The starting design is an antibody Fv modelled against a RelE/ParE family toxin from a type II toxin-antitoxin system of Collinsella tanakaei. None of the binding described here was measured: the structures and outcomes are all predictions.

The target: MRAVFSDAAVEDLESIERYILSYRDEPFLERFEEGLAALVRSIAERPWSRPVYQFPPGAEPTMEYRSANTYNYKVFYRVDEPSDTVIVYRILHVRSDFTRVF

The starting design, with VH and VL each numbered sequentially: VH: EVQLVESGGGVVQPGRSLRLSCAASGFLFELQAMHWVRQAPGKGLEWVAVIKRNSDTTYYADSVKGRFTISRDNSKSTLYLQMNNLRAEDTAVYYCARTLYYNSGSGGTKSSVLIYWGQGTLVTVSS VL: QSVLTQPPSVSAAPGQKVTISCSGSSSNIGKYGVSWYQQLPGTAPKLLIYDNSYRLSGIPDRFSGSKSGTSATLGITGLQTGDEADYYCGTDDSSGNRWVFGGGTKLTVL

The two are predicted to dock like this:
């Protein structure tokens, strides 16, 4: 499948880059970006192999999201079968409050 | 490893067209702002065009506006520069470059930097 | 004429110090972070410094940068013959959507 990114996911990545650069860690930024690219490729090749993320009861979003991790970040995505597309909705630090951002 | 490799340069006559390519690897290409920068022989760097993150939003230098088109194919992780109606003054080495954004100063002004560059491809426009 | 003004050339002996200026306006250098690029003969430009004074990892500390008002400065101490190159400043334009370079400065190490 092809991978596409929501506007929110694009902003998430920009925020992550600016955060890593605030600590002057360009070598880690490069490794993170390579790892993220590999994860997204893996998701696009096997979109159903990752678990559905289980939100706390009463905090479930209206849509179902699958998730996968690289480093300390979680990628939330959906599969759109009619378009043969994986849609990356969010890229968030694992310590984020996910219930506030869906 | 982040890599950018330009290709498609060559010798062309004035008025003709040429398409440059920049193959990218080691990052999520579609999520990055990408630039073309050129350098005429013996001259300085001249910014040419940008394509913004995850969109078709583009900006051009006045010297090329209406003649050049920056585009990309995210499925191939490839940046393009379509150059039409070429002129002698377009003779240059053409580089692709990748942008990062950061916050500058205590006020957090969003700024950019051209952090990674390709090796360049030479375009010669000659009769 | 480039939007950002640099001296066309500077020179100094090995082991000496040189500074390269970059003059702009309140709408570019005065607003956005400045970056500096080294271009060795026959090679692509390479980023040295961004956000006015931050050296990219792996760049020797004899390269330094600063900004005051609408001017930026690249400093190079302990000059080596391998530092002989063209140096460019760059920053966002007034809109924040485009890019501008200085005209470049040729450093000669004599």
């Amino acid at each position: 499948m092809r991978a596409v990114f929501s506007d929110a996911a694009v902003e998430d990545l920009e925020s992550i880059e600016r955060y890593i650069l605030s600590y002057r860690d360009e070598p880690f930024l490069e490794r993170f970006e390579e790892g993220l690219a590999a994860l997204v490729r893996s998701i696009a090749e096997r979109p159903w192999s990752r678990p559905v993320y289980q939100f706390p009861p009463g905090a479930e979003p209206t849509m179902e999201y699958r998730s996968a991790n690289t480093y300390n970040y979680k990628v939330f995505y959906r599969v759109d079968e009619p378009s043969d597309t994986v849609i990356v909705y969010r890229i968030l630090h694992v310590r984020s409050d996910f219930t506030r951002v869906f | 490893e982040v890599q950018l490799v330009e290709s498609g340069g060559g010798v062309v006559q004035p008025g003709r067209s040429l398409r440059l390519s920049c193959a990218a690897s080691g990052f999520l290409f579609e999520l990055q702002a990408m630039h073309w920068v050129r350098q005429a022989p013996g001259k300085g760097l001249e910014w040419v065009a940008v394509i913004k993150r995850n969109s078709d939003t583009t900006y051009y230098a006045d010297s090329v506006k209406g003649r050049f088109t920056i585009s990309r194919d995210n499925s191939k992780s490839t940046l393009y520069l379509q150059m039409n109606n070429l002129r002698a003054e377009d003779t240059a080495v053409y580089y692709c470059a990748r942008t990062l954004y950061y916050n500058s100063g205590s006020g957090g002004t969003k700024s950019s930097v051209l952090i990674y560059w390709g090796q360049g491809t030479l375009v010669t426009v000659s009769s | 004429q480039s939007v950002l003004t640099q001296p066309p050339s500077v020179s100094a002996a090995p082991g000496q110090k040189v500074t390269i200026s970059c003059s702009g306006s309140s709408s570019n250098i005065g607003k956005y972070g400045v970056s500096w690029y080294q271009q060795l003969p026959g090679t692509a430009p390479k980023l040295l410094i961004y956000d006015n004074s931050y050296r990219l990892s792996g760049i020797p500390d004899r390269f330094s940068g600063s900004k005051s008002g609408t001017s930026a400065t690249l400093g190079i101490t302990g000059l080596q013959t391998g530092d002989e190159a063209d140096y460019y400043c760059g920053t966002d334009d007034s809109s924040g959507n485009r890019w501008v370079f200085g005209g470049g400065t040729k450093l000669t190490v004599l």

The Fv lies across a largely helical, acidic surface. CDR-H1 meets a hydrophobic patch around target Phe5, arginines and a lysine in VH pair with target glutamates, and VL reaches the target loop around Glu26. Each trial is compared with the reference, meaning the best design so far. Residues marked VH or VL are the binder's, and their contact partners are the target's.

VL Tyr50, a framework residue, hydrogen-bonds to target Glu26. What does Tyr50Phe do to complex formation? It is predicted to leave it about the same, so the reference stands. The ring, now without its hydroxyl, rests against Leu21. That hydrogen bond seems dispensable, or perhaps the hydrophobic contact makes up for it.

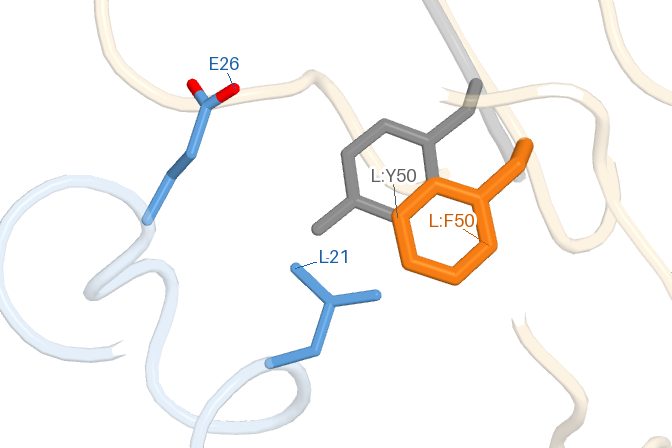
VL Tyr50Phe near target Leu21 and Glu26, with the old side chain gray, the new one orange and target residues blue. Dashes in these pictures mark polar contacts in a single prediction; a bond that most other predictions lack is treated as absent in the text.

In CDR-L2, VL Ser57 hydrogen-bonds to Glu26 and touches Pro27. Does Ser57Met raise, lower or preserve binding? The prediction is that it preserves it, and serine stays. Methionine keeps the Pro27 contact without the hydrogen bond, again suggesting that no single bond to Glu26 is essential.

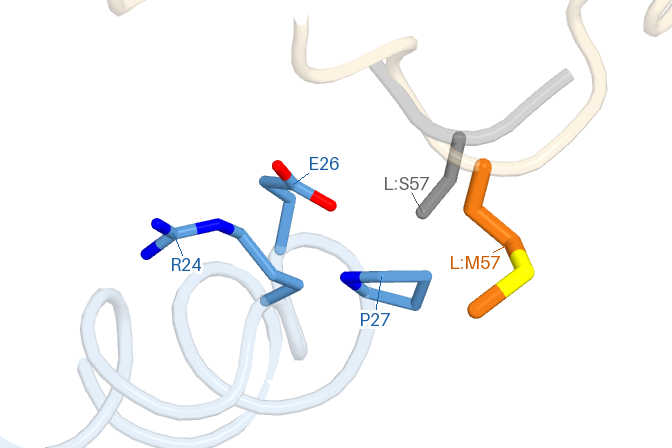
VL Ser57Met beside target Arg24, Glu26 and Pro27.

VH Leu31 sits against Phe5 and Leu13, while VH Tyr101 grazes Glu14, Arg18 and Leu21. VL Tyr50 and Tyr54 both hydrogen-bond to Glu26, and Tyr54 also engages Arg24. Do VH Leu31Glu and Tyr101Asn, with VL Tyr50Lys and Tyr54Arg, help, hurt or make no difference? They are predicted to hurt badly and are dropped. The variant cannot be placed reliably on the target. A charge against the Phe5 patch is a plausible cost, but no swap is isolated.

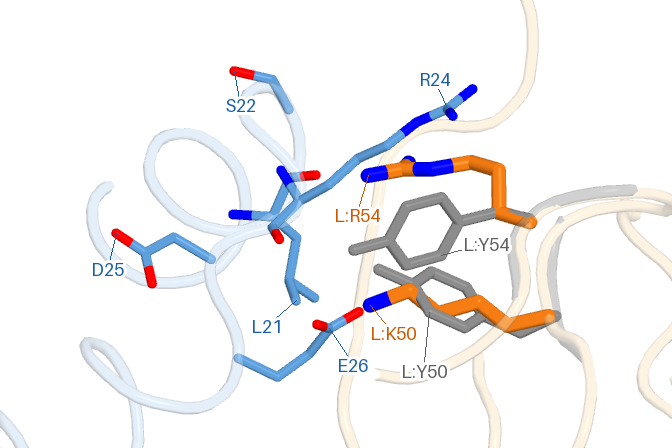
VL Tyr54Arg and Tyr50Lys, laid onto the earlier design's pose, near target Leu21, Arg24 and Glu26.

VH Leu28 nestles among Phe5, Leu36, Ala37 and Val40, with VH Leu31 alongside. VH Asn54 bonds to the Phe5 backbone, and VH Lys110 pairs with Glu14. Would Leu28Ser, Leu31Met, Asn54Ile and Lys110Glu together raise or lower binding? Lower it sharply, the prediction says, so none is kept. No dependable pose emerges. Shrinking a hydrophobic side chain and reversing a paired charge could both contribute.

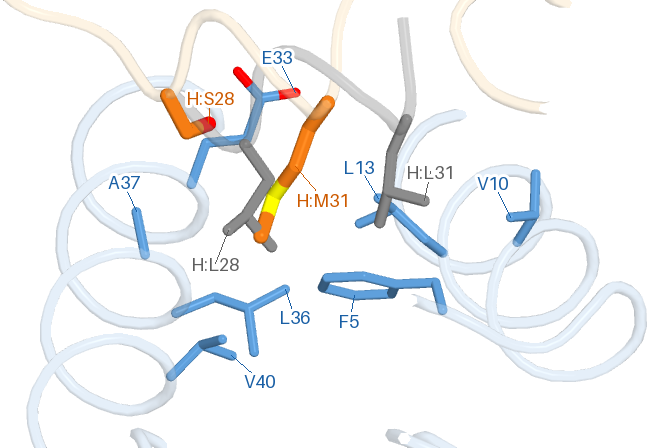
VH Leu31Met and Leu28Ser near target Phe5, Leu13, Leu36, Ala37 and Val40.

VH Leu100, in CDR-H3, lies against Leu21 and Leu29. How does complex formation respond to Leu100Ile? It is predicted to be essentially unaffected, and leucine remains. Isoleucine reaches the same residues, so this spot appears to accept either branching pattern.

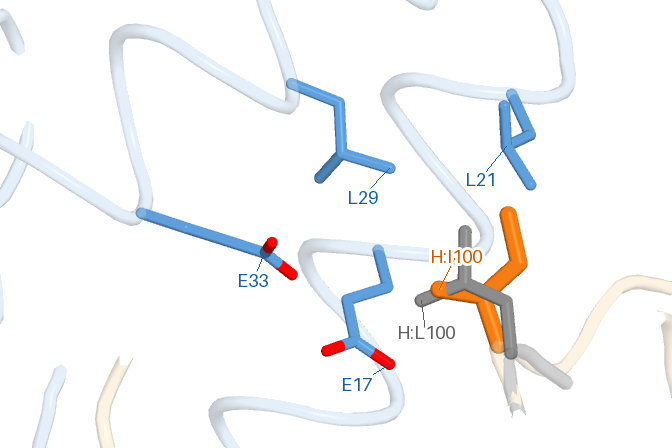
VH Leu100Ile among target Glu17, Leu21, Leu29 and Glu33.

Next door, VH Tyr101 only brushes Glu14, Arg18 and Leu21. Is binding raised, lowered or preserved by Tyr101Glu? It is predicted to be raised, and this variant becomes the reference. The new glutamate sits close to Glu14, a like charge that would ordinarily repel it. The contacts do not explain the gain.

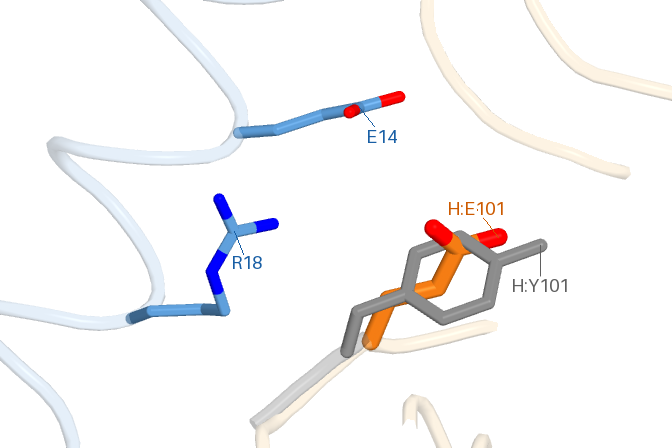
VH Tyr101Glu near target Glu14 and Arg18.

In this reference, VL Tyr54 of CDR-L2 leans on Arg24. Is Tyr54Glu helpful, harmful or neutral? It is predicted to be very harmful and is set aside. The model finds no convincing placement for the Fv. Glutamate might seem a natural partner for arginine, but this loop also carries Asp25 and Glu26, so in this pose the swap may trade useful packing for repulsion.

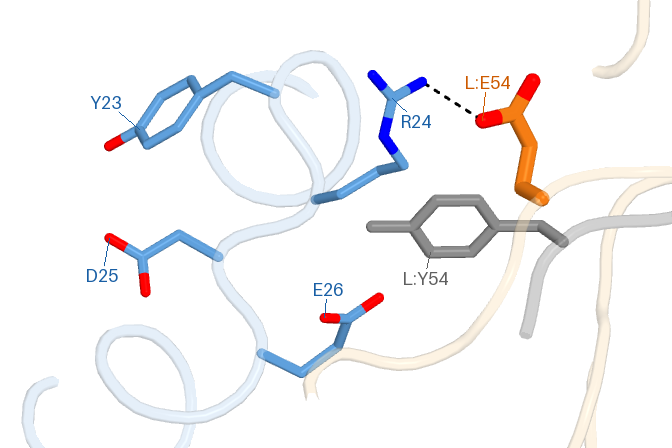
VL Tyr54Glu beside target Tyr23, Arg24, Asp25 and Glu26.

Would VL Tyr54Gln, replacing the same ring against Arg24, be expected to raise or lower binding? Lower it, most likely, though less severely, and tyrosine stays. Glutamine makes only glancing contact with Arg24, and a salt bridge gained between VH Arg98 and Glu17 does not compensate. In this pose, losing the ring seems costly even without adding a charge.

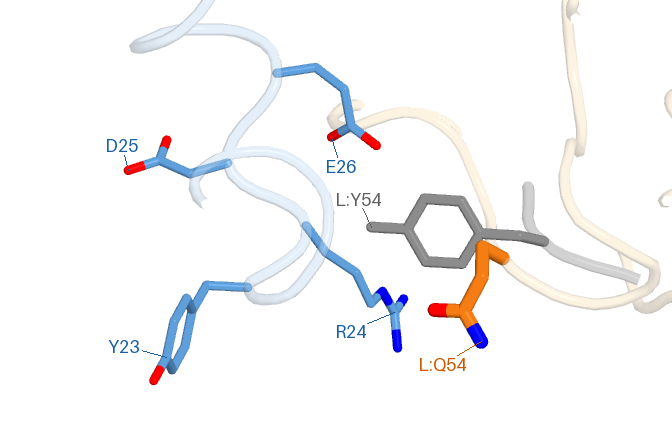
VL Tyr54Gln beside target Tyr23, Arg24, Asp25 and Glu26.

VH Gln32 in CDR-H1 hydrogen-bonds to Glu17, and VH Val113 in CDR-H3 has no consistent partner. VL Tyr54 rests on Arg24 and VL Leu56 on Glu26. What happens to complex formation with VH Gln32Tyr and Val113Leu plus VL Tyr54Glu and Leu56Arg? It is predicted to be favoured, and all four swaps enter the reference.

The pose shifts. VH Tyr32 both bonds to Glu17 and lies against it, VH Leu113 meets Arg18, and VL Arg56 meets Leu21. VL Tyr50 and Asp51 now engage Arg18, while VH loses some contact with Phe5, Leu13 and Glu14. VL Glu54 merely skims Ser22, which may be why a swap so costly alone is tolerated here. The credit belongs to the combination.

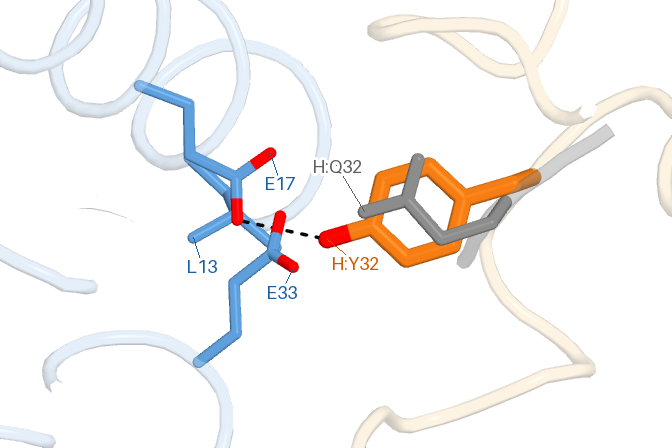
VH Gln32Tyr near target Leu13, Glu17 and Glu33.

VL Tyr50 now touches Leu21 and hydrogen-bonds to Ser22 and the Arg18 backbone. Does Tyr50His raise, lower or preserve binding? It is expected to preserve it, leaving the reference unchanged. Histidine keeps the Leu21 contact and a bond to Ser22, and VL Ser57 gains a bond to the Asp25 backbone. As with phenylalanine earlier, another ring seems to serve.

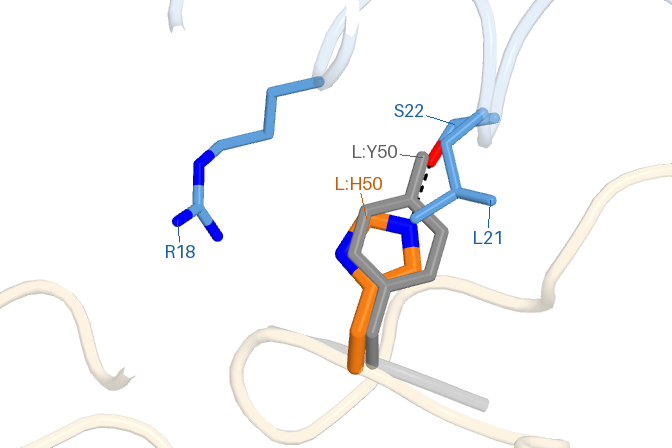
VL Tyr50His near target Arg18, Leu21 and Ser22.

VH Gly26 grazes Glu33 and Glu34, VH Leu28 fills the Phe5 patch, VL Tyr50 sits by Leu21 and Ser22, and VL Ser57 bonds backbone to backbone with Leu21. Do VH Gly26Arg and Leu28Val, with VL Tyr50His and Ser57Leu, help, hurt or do neither? They are predicted to hurt and are not kept. VH Arg26 gains a salt bridge to Glu34 and VL Leu57 reaches Tyr23 and Arg24, but VH Val28 falls short of Leu36 and Val40. Underfilling that patch may outweigh the additions, though the swaps are not separated.

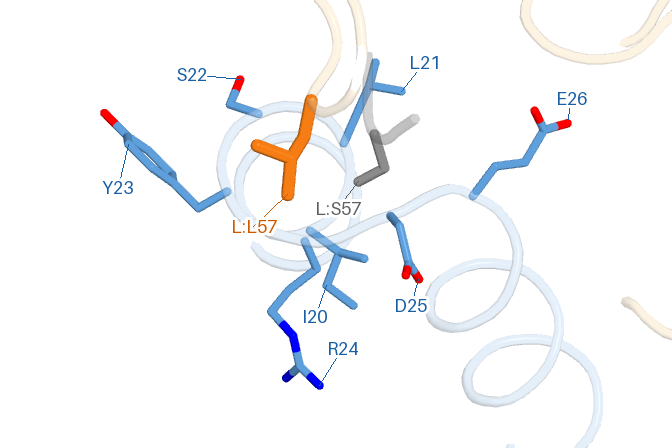
VL Ser57Leu beside the target stretch from Ile20 to Glu26.

VH Tyr32 holds Glu17, VH Glu101 sits by Glu14, VH Leu113 touches Arg18, and VL Arg56 touches Leu21. Would VH Tyr32Gln, Glu101Tyr and Leu113Val, with VL Arg56Leu, raise or lower binding? The expectation is a steep drop, with no trustworthy pose, so the reference holds. This variant is simply the starting design plus VL Tyr54Glu, which supports the idea that the glutamate is tolerated only with its companion swaps.

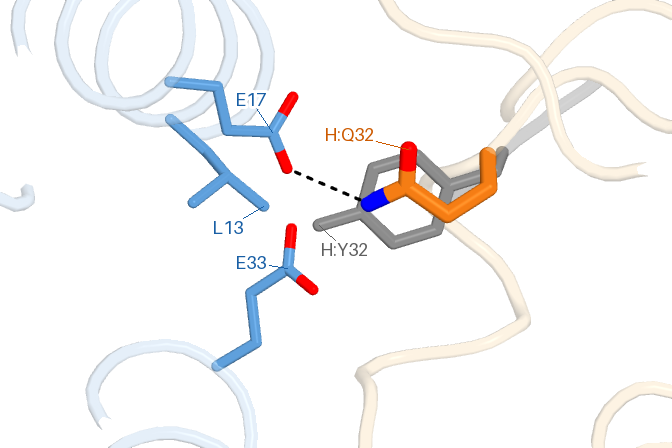
VH Tyr32Gln near target Leu13, Glu17 and Glu33.

VH Asn103, in CDR-H3, has no steady partner in the reference. What does Asn103Arg mean for complex formation? It is predicted to be favoured, giving a new reference. Arginine forms a salt bridge with Glu11, probably because it has both the reach and the charge for this acidic helix. VH Leu100 and Ile115 also pick up Leu21 and Leu29 respectively, while VH Val2 loses its backbone bond to Glu30.

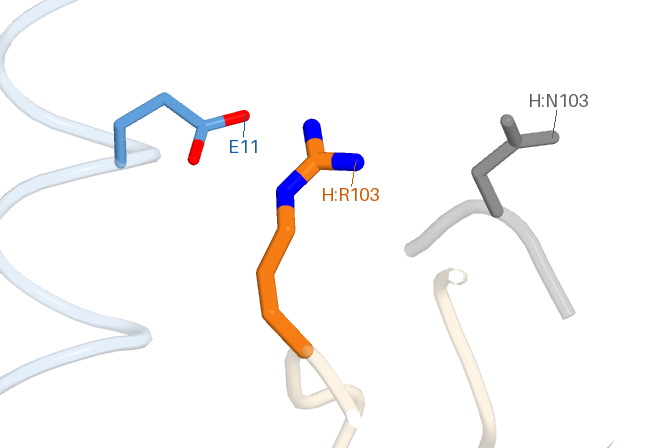
VH Asn103Arg near target Glu11, with the old binder laid onto the new pose.

Further along CDR-H3, VH Lys110 bridges to Glu11 and Glu14. Does Lys110Tyr raise, lower or preserve binding? It is predicted to lower it greatly, and lysine stays. Tyrosine scarcely reaches Arg18, and the lysine's salt bridges are gone. Although VH Arg53 picks up Glu14, positive charge at position 110 appears hard to replace.

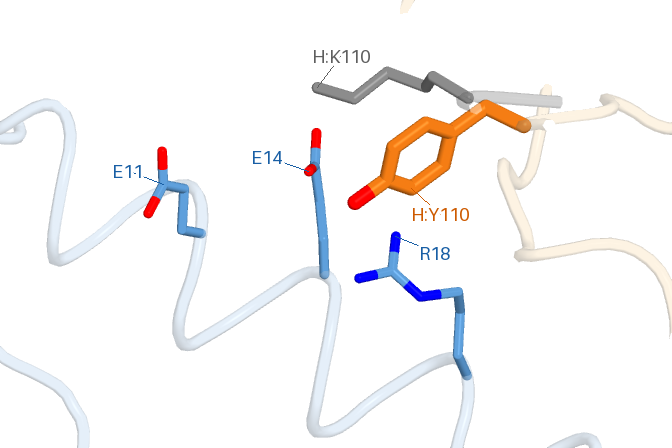
VH Lys110Tyr near target Glu11, Glu14 and Arg18.

VH Leu28 still contacts Phe5, Leu36, Ala37 and Val40. Does Leu28Gly help, hurt or leave things be? It is predicted to hurt severely and is discarded. Glycine retains only a faint contact with Ala37, and CDR-H3 loses contacts with Glu17, Leu21 and Leu29. Leucine probably anchors the pose, though glycine's flexibility could also unsettle the loop.

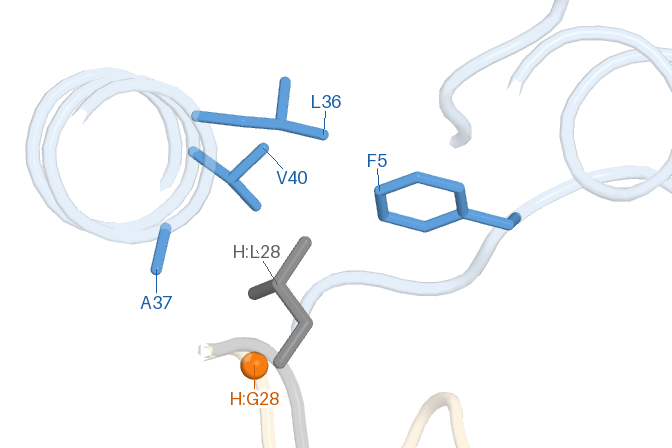
VH Leu28Gly at target Phe5, Leu36, Ala37 and Val40.

VH Leu28 occupies that same patch, VH Arg53 skims Asp7 and Val10, VH Tyr102 rests on Arg18, and VL Arg56 on Leu21. Should VH Leu28Ile, Arg53Asp and Tyr102Leu, with VL Arg56Lys, raise or lower binding? The prediction is much lower, and none carries forward. VH Ile28 keeps leucine's partners and VL Lys56 adds a bridge to Glu26. However, VH Asp53 finds no partner, VH Leu102 moves to Val10, Leu13 and Glu14, and VH Lys110 loses Glu14. A rearranged CDR-H3 or extra negative charge could be responsible.

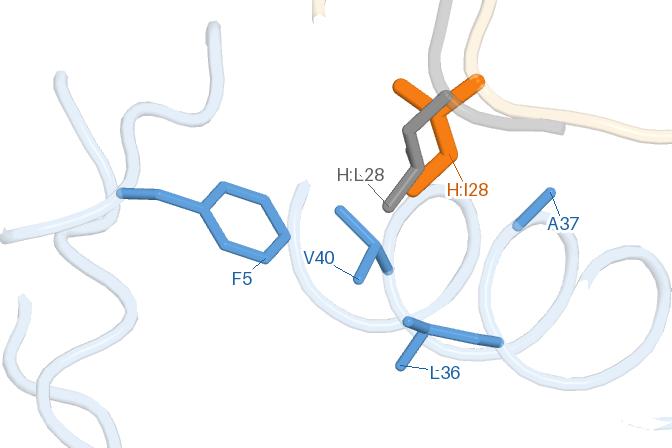
VH Leu28Ile at target Phe5, Leu36, Ala37 and Val40.

VH Glu101 lies near Glu14, VH Arg103 pairs with Glu11, VH Ile115 touches Leu29, and VL Arg56 touches Leu21. How does complex formation fare with VH Glu101Tyr, Arg103Ser and Ile115Lys plus VL Arg56Leu? It is predicted to be strongly disfavoured, so the reference stands. The pose moves, with VH Tyr101 settling on Glu17 and Leu21, VH Tyr32 leaving Glu17 for Glu33, and VL Leu56 turning to Glu26. VH Ser103 and Lys115 make only marginal contact. Losing the Glu11 bridge and the Leu29 packing probably contributes, but the cost cannot be apportioned.

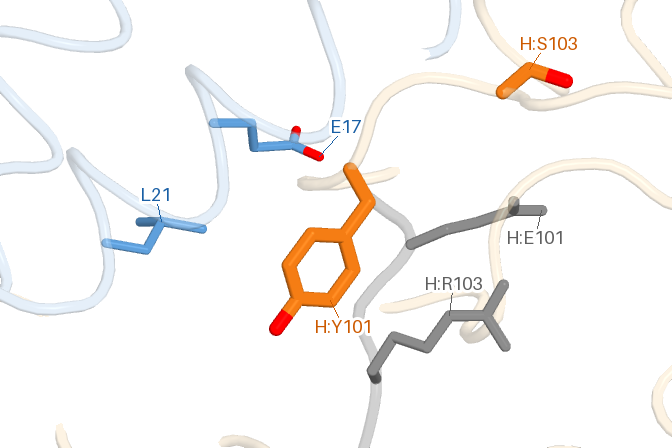
VH Glu101Tyr and Arg103Ser near target Glu17 and Leu21, with the old binder laid onto the new pose.

The best design overall carries VH Gln32Tyr, Tyr101Glu, Asn103Arg and Val113Leu, with VL Tyr54Glu and Leu56Arg. It is predicted to bind far better than the start, and its interface is modelled with confidence.

Its sequence: VH: EVQLVESGGGVVQPGRSLRLSCAASGFLFELYAMHWVRQAPGKGLEWVAVIKRNSDTTYYADSVKGRFTISRDNSKSTLYLQMNNLRAEDTAVYYCARTLEYRSGSGGTKSSLLIYWGQGTLVTVSS VL: QSVLTQPPSVSAAPGQKVTISCSGSSSNIGKYGVSWYQQLPGTAPKLLIYDNSERRSGIPDRFSGSKSGTSATLGITGLQTGDEADYYCGTDDSSGNRWVFGGGTKLTVL

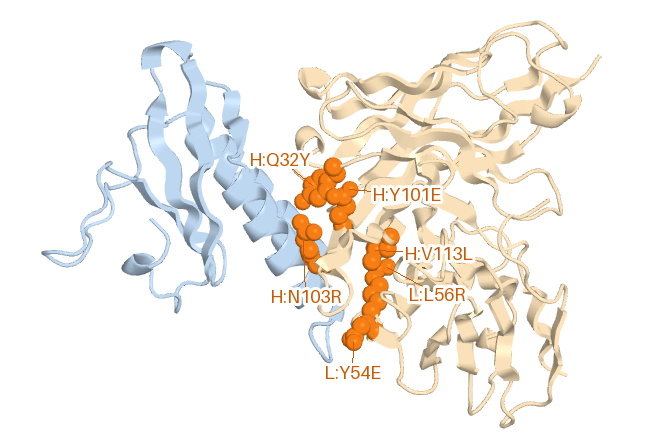
The final complex, with the target pale blue, the binder pale orange and side chains that differ from the start as orange spheres.

For this target, the predictions favour a full-sized hydrophobic side chain at VH 28, where leucine fills the patch of Phe5, Leu36, Ala37 and Val40. They also favour long, positive side chains facing the acidic helix: VH Arg103 at Glu11, and VH Lys110 at Glu11 and Glu14. Glutamate is preferred to tyrosine at VH 101, for reasons the contacts leave open.

Around these, the modelled interface uses VH Tyr32 and Arg98 to hold Glu17, and aliphatic side chains at VH 100, 113 and 115 to cover Leu21 and Leu29. VL Asp51 pairs with Arg18, and a ring at VL 50 sits against Leu21, with some latitude in which ring.

The predictions argue against shrinking VH Leu28, removing the charge at VH 110, or replacing VL Tyr54 with a polar or acidic residue while it still rests on Arg24. Glutamate there is accepted only in the combination that shifts the pose, so each swap needs judging in the design that will carry it.